Nanobody mutations against Lactococcus lactis NrdI

The target is protein NrdI from Lactococcus lactis subsp. cremoris.

Target sequence: MKLAYFSVTGQTRRFVSKTDLPNVEITPDDDLEMDEPFLLITPSYAEESPTVSKSIDVMDSVFDFMAYNDNYKHCRGIIGTGNRNFAGIYIFTAKEVSAKYQIPLLYDFEFNGTPADVAAVEKLAAQLDQGAKVTFKNPL

Starting nanobody sequence: QLQLVESGGGLVQAGGSMRLSCAASRNLIGYRMGWHRQAPGKQRELVAKIRSRRTDYADSVKGRFTISRDNTKNTVYLQMNSLKVEDTAVYYCAATYRVTDETYWGQGTQVTVSS

Computed backbone of the complex, before any changes:
């Protein structure tokens, strides 16, 4: 299972670098076609971002990526990253993408994740590779 | 509810410049912004759109028009240079919420380019 991820402050990139999974970083305004199954990892608001513009860039780029060439059809799940100090907006982008495309939100973690977060994501990837039937294709 | 109010339209001579403004009633985070225009007897057409750091323009206005946004003022702009008579139209601001694809429209502002 491949990880496709966005990183605003480098925290998500650091998390992914700790995994033993194939991965690709998605940059803003990049037209990347996904032709294989993947997990999406996205930050939400960059709660610690110095500007609103960075937050807008991430949210727009996530939606643009998912729509591009129907990439959302290859997404098997969404993983949200954020900072729980922002309570009601914690992992909001991941929640919005999950709602729009009817793709399950499978996991969440803060900043660059703990070893337990890395192990959890690697376990999810392995379960999905083994053909575990996830019902996210027919959520509603 | 998102409300959009355009301003800055009026009469201008061909070759002149004009800047349109679109003031929003609330924060524009999550909204993709655009300008459309409708000339008499014609269909409304996209002029320019802006999302994140990407801008797209109709071929007829490329190199002459520039869309920009100021999120601290909840405002979107259209800078129009080298205006032509065929640019005469009512110009509309549009905002589309990316989660729902709902589109909100302003009332429009008239731009008239005289030769």
């Amino acid at each position: 299972m491949k990880l496709a991820y966005f990183s605003v402050t480098g925290q998500t990139r650091r998390f992914v670098s700790k995994t033993d999974l194939p991965n690709v970083e998605i940059t803003p305004d990049d037209d990347l076609e996904m032709d294989e199954p993947f997990l999406l990892i996205t930050p939400s608001y960059a709660e610690e971002s110095p500007t609103v513009s960075k937050s807008i860039d991430v949210m727009d780029s996530v939606f643009d990526f998912m729509a591009y060439n129907d990439n959302y059809k290859h997404c098997r799940g969404i993983i949200g990253t954020g900072n729980r100090n922002f309570a009601g907006i914690y992992i909001f982008t991941a929640k919005e993408v999950s709602a729009k495309y009817q793709i399950p939100l499978l996991y969440d973690f803060e900043f660059n994740g703990t070893p337990a977060d890395v192990a959890a994501v690697e376990k999810l990837a392995a379960q999905l590779d083994q053909g575990a039937k996830v019902t996210f294709k027919n959520p509603l | 509810q998102l409300q959009l109010v355009e301003s800055g339209g009026g009469l201008v001579q061909a070759g002149g410049s004009m800047r349109l403004s679109c003031a929003a009633s609330r924060n524009l985070i999550g909204y993709r912004m655009g300008w459309h225009r409708q000339a008499p007897g014609k269909q409304r057409e996209l002029v320019a759109k802006i999302r994140s750091r990407r801008t797209d323009y109709a071929d007829s206005v490329k190199g002459r028009f520039t869309i920009s946004r100021d999120n601290t003022k909840n405002t979107v702009y259209l800078q129009m240079n080298s205006l032509k008579v065929e640019d005469t139209a009512v110009y509309y601001c549009a905002a589309t919420y990316r989660v729902t694809d709902e589109t909100y429209w302003g009332q429009g502002t008239q731009v008239t380019v005289s030769s």

All structures and outcomes here are computed predictions, and none has been tested experimentally.

1. The candidate is R98->Y, in the binder's CDR3. R98 lies against target M59, D60 and F63, with a salt bridge to D60 and a backbone hydrogen bond to target K100. Introduce R98->Y and what you get is a decline in predicted binding. The binder finds no reliable placement, possibly because this sequence depends on the charge pair with D60. The starting design remains the parent sequence.

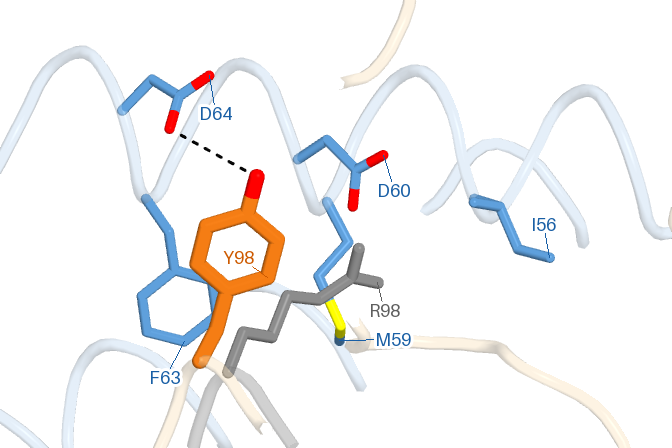
R98->Y, with the old side chain gray, the new one orange, and target I56, M59, D60, F63 and D64 blue. The close-ups each come from a single predicted structure, whose polar contacts are dashed; the text follows the consensus of the predictions, so the two can differ.

2. The candidate is R32->Y + R54->Y + R98->Y. These arginines, in CDR1, CDR2 and CDR3, form salt bridges with target D64, D31 and D60, respectively. In this model, the combination appears to leave the binder worse at binding the target. No dependable complex emerges. Removing positive charge opposite an acidic surface is a plausible cause, though the mutations cannot be weighed separately. None is kept.

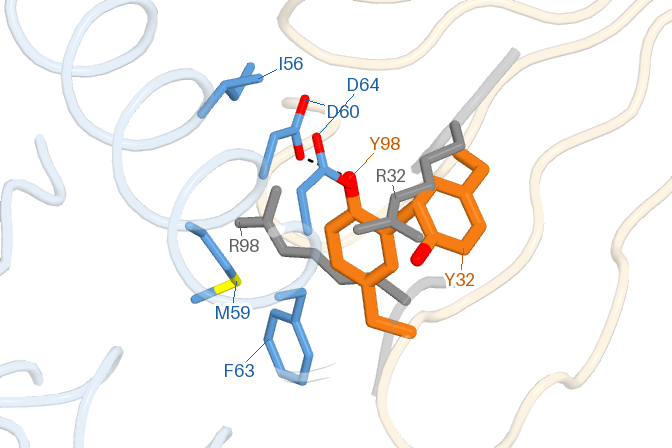
R32->Y and R98->Y beside target I56, M59, D60, F63 and D64.

3. R98->D reverses the charge of the arginine that meets target M59, D60 and F63. Here's my read on the prediction: probably a loss in affinity. The binder's position becomes uncertain. Aspartate would likely repel D60 and offer little to the hydrophobic M59 and F63. The parent sequence stands.

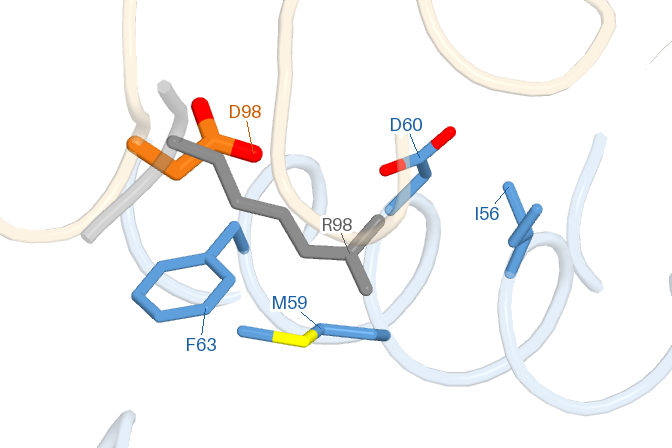
R98->D beside target I56, M59, D60 and F63.

4. S52->Y enlarges a CDR2 serine that touches target D60 and hydrogen-bonds to it through the backbone. Predicted affinity for the S52->Y variant goes up. Tyrosine reaches target P28, D57 and V58, suggesting that its ring fills space serine leaves empty. This candidate becomes the parent sequence.

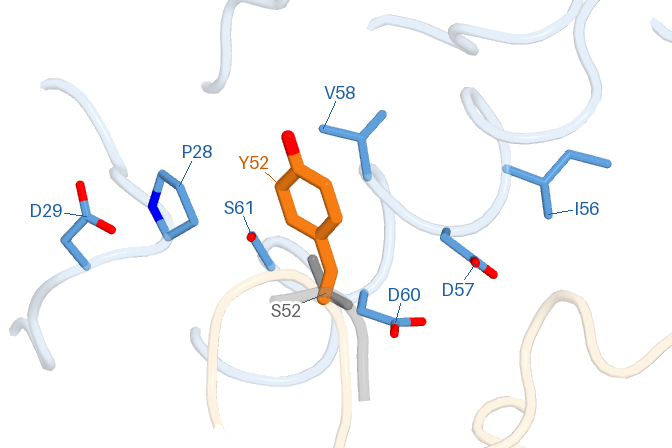
S52->Y among target P28, D57, V58, D60 and their neighbours.

5. The candidate is I29->L + Y97->R + R98->M. In CDR1, I29 rests on target I56. In CDR3, Y97 grazes target E96, while R98 contacts target M59 and F63, pairs with D60 and E96, and hydrogen-bonds to I56 and K100. Modelled binding to the target is examined, and the result is a gain over the parent sequence. L29 spreads across target S55, I56, M59 and F92, and R97 forms a salt bridge with E96. M98 retains M59, F63 and the backbone bond to K100. Hydrophobic packing and charge pairing may now be better distributed, but this candidate cannot assign individual credit. All three mutations carry forward.

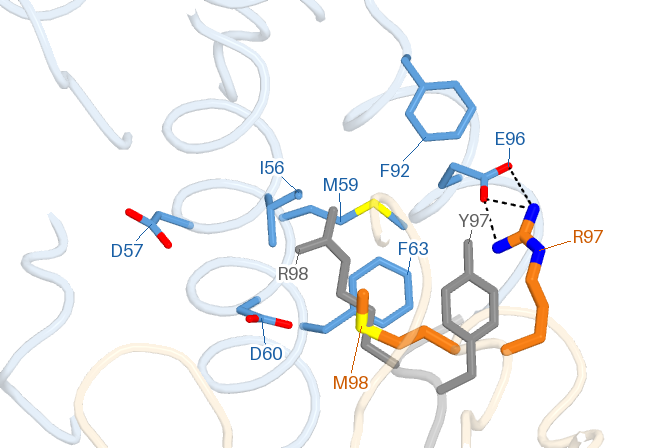
Y97->R and R98->M with target residues including M59, D60, F63, F92 and E96.

6. Y52->F removes the hydroxyl from a residue that now sits against target P28, D57 and D60, with a backbone bond to D60. Introduce Y52->F and what you get is weaker predicted binding. The binder shifts, and F52 meets target V8, P28, A46, I56 and V58, without the D60 bond. The hydroxyl may suit the ring to its acidic surroundings, whereas phenylalanine favors a more hydrophobic site. Y52 stays.

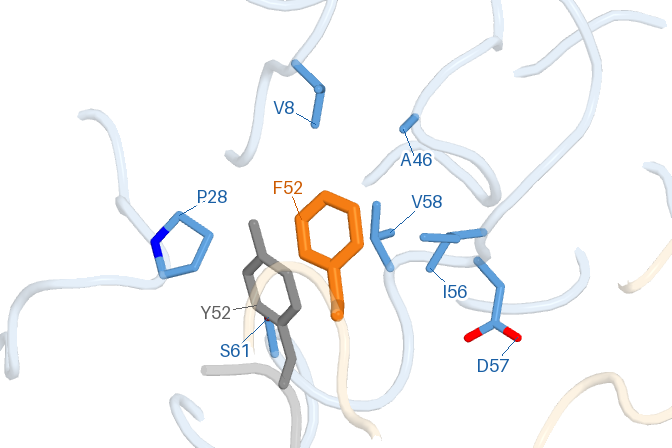
Y52->F with target residues including V8, P28, A46, I56 and V58.

7. M98->R restores the original residue where methionine contacts target M59, F63 and K100. In this model, the reversion appears to leave the binder far worse at binding the target. R98 pairs with target D60 and D64 but leaves M59, and binder R32 loses its bonds to those aspartates. In this background, arginine seems to compete for acids that already have a partner while giving up useful hydrophobic packing. M98 is retained.

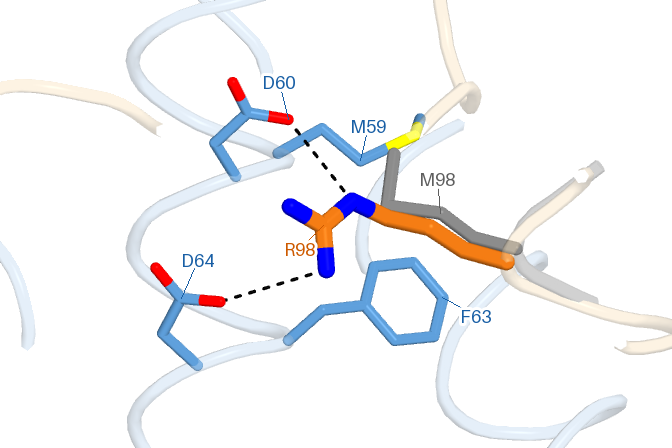
M98->R beside target M59, D60, F63 and D64.

8. R32->N shortens and neutralizes a CDR1 residue that forms salt bridges with target D60 and D64 and bonds to the D60 backbone. My read on the computed result: probably a loss in affinity. N32 makes no lasting target contact, and binder Y52 loses its D57 contact and backbone bond to D60. Asparagine is likely too short to reach the acids, and the disturbance seems to spread to CDR2. The mutation is dropped.

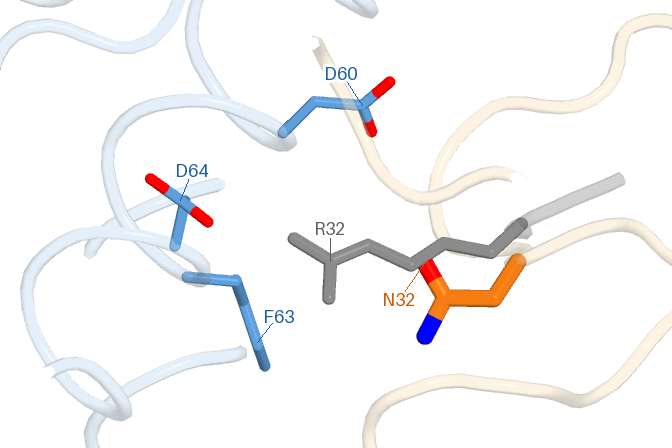
R32->N beside target D60, F63 and D64.

9. T103->I changes a CDR3 threonine that has no persistent contact with the target. Predicted affinity for this variant goes up. Isoleucine has none either, so the contacts do not explain the gain. I103 joins the parent sequence.

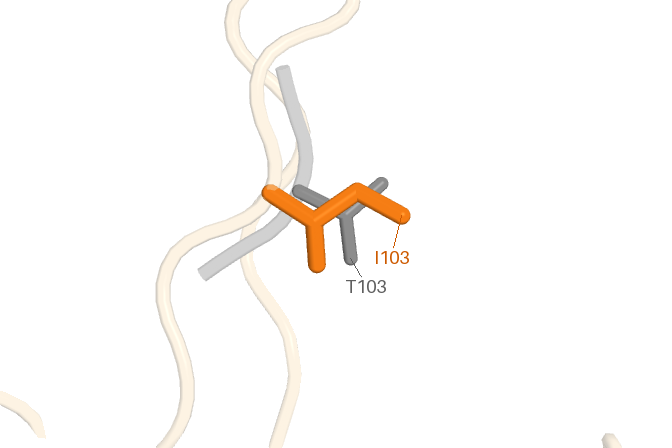
T103->I, with no target residue near enough to draw.

10. R53->L replaces a CDR2 arginine that now forms a salt bridge with target D29. Modelled binding is examined for this variant, and the result is a large loss relative to the parent sequence. Leucine touches target P28 instead. Salt bridges from binder R54 to target D31 and from binder R69 to target D57 also disappear, suggesting that R53 supports a wider network of charge pairs. R53 stays.

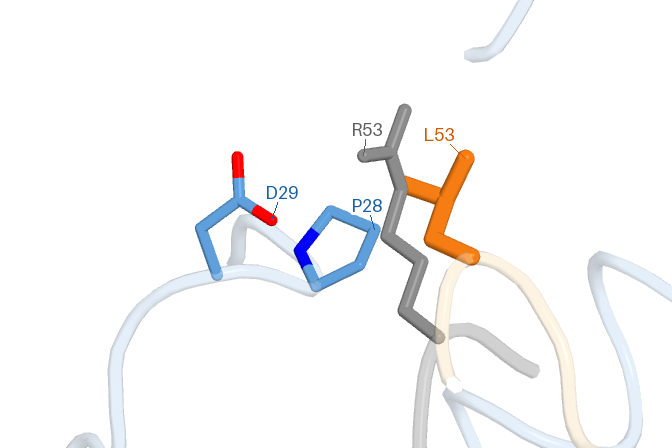
R53->L beside target P28 and D29.

11. M98->I puts a branched side chain where methionine lies against target M59 and F63 and bonds through its backbone to K100. Introduce M98->I and what you get is a steep decline in predicted binding. The binder has no convincing docked position. Branching next to the backbone may crowd the loop or limit reach, so hydrophobicity alone seems insufficient. The parent sequence is unchanged.

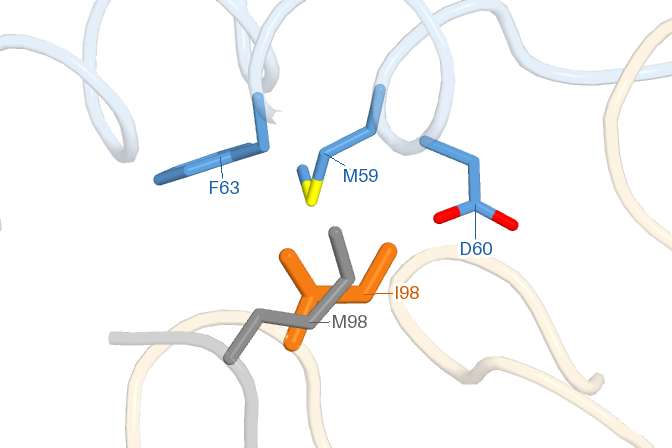
M98->I beside target M59, D60 and F63.

12. L28->W enlarges a CDR1 leucine that only brushes target I56. In this model, L28->W appears to leave the binder better at binding the target. Tryptophan settles against I56, and binder framework residue N71 gains a hydrogen bond to target D57. The broad indole ring probably closes a gap that leucine cannot. W28 carries forward.

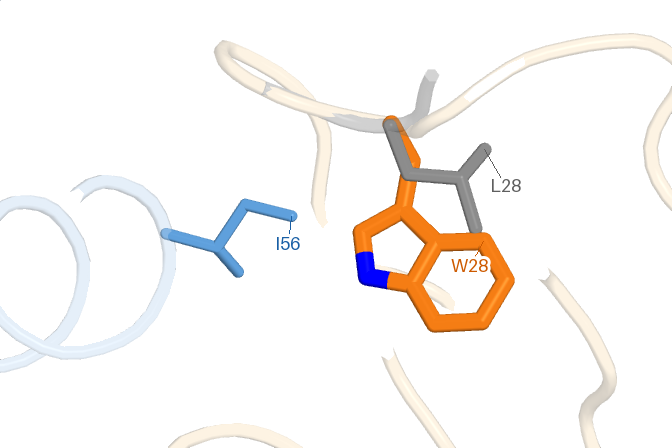
L28->W beside target I56.

13. L29->K places a charge where leucine nestles against target S55, I56 and F92. Here's my read on the prediction: probably a large loss in affinity. No trustworthy arrangement of the complex results. Although the target has many acidic residues, this patch is mostly nonpolar, and burying lysine there is likely costly. L29 is retained.

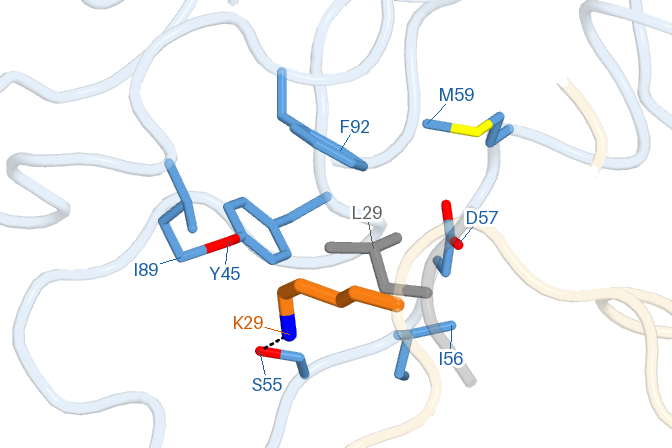
L29->K with target residues including S55, I56, M59 and F92.

14. M98->Y puts an aromatic ring where methionine contacts target M59, F63 and K100. Predicted affinity for the M98->Y variant goes up slightly. Tyrosine preserves those contacts and adds a hydrogen bond to target D60, while binder L29 gains contact with M59. Binder R32 loses its bonds to target D60 and D64, which may offset part of the benefit. Tyrosine here is unfavorable in candidate 1, so its value apparently depends on the mutations acquired since. Y98 is kept.

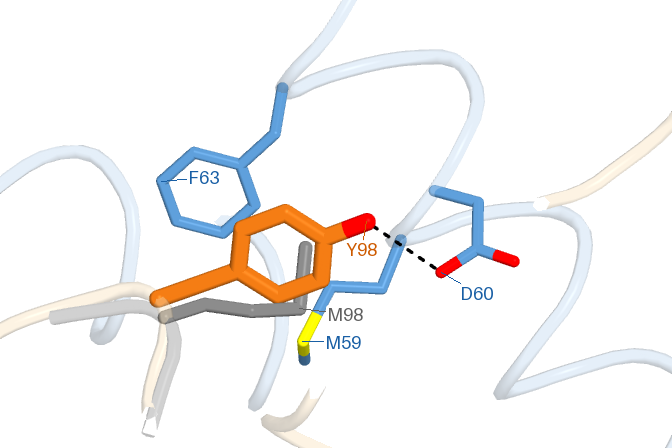
M98->Y beside target M59, D60 and F63.

Candidate 14 is the best design overall, with a confidently modelled interface and far better predicted binding than the start. It carries L28->W + I29->L + S52->Y + Y97->R + R98->Y + T103->I.

Final sequence: QLQLVESGGGLVQAGGSMRLSCAASRNWLGYRMGWHRQAPGKQRELVAKIRYRRTDYADSVKGRFTISRDNTKNTVYLQMNSLKVEDTAVYYCAATRYVTDEIYWGQGTQVTVSS

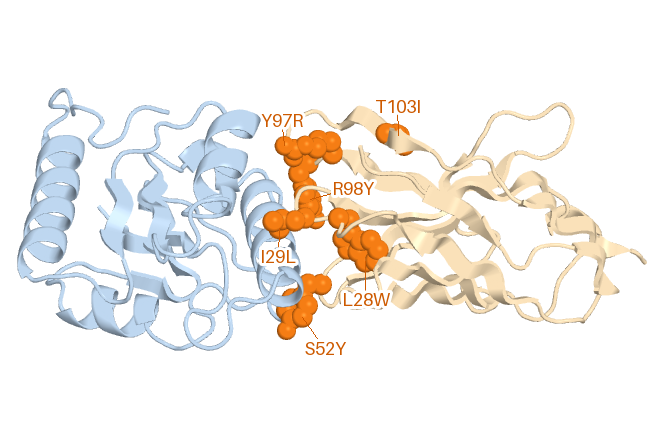
The final complex, with the target pale blue, the binder pale orange, and side chains that differ from the start as orange spheres.

The predictions favor a binder that covers the target's hydrophobic helical residues I56, M59, F63 and F92. That means a large ring at binder position 28, leucine at 29, and methionine or, slightly better, tyrosine at 98 once the other mutations are present. At binder position 52, between target P28 and the acidic D57 and D60, tyrosine is favored over both serine and phenylalanine. Isoleucine at binder position 103 helps for reasons the contacts do not reveal.

Around this patch, the predictions favor complementary charges. Binder R53 pairs with target D29, R54 with D31 and D64, R51 with D64, R69 with D57 and D60, and R97 with E96, while binder D101 pairs with target K100. Of these, only R53 is tested by a mutation on its own.

On the binder, the predictions argue against lysine at 29, leucine at 53, aspartate or isoleucine at 98, and a return to R98 once L29 and R97 are present. They also disfavor R32->N in the background tested, although the final design does without the R32 salt bridges.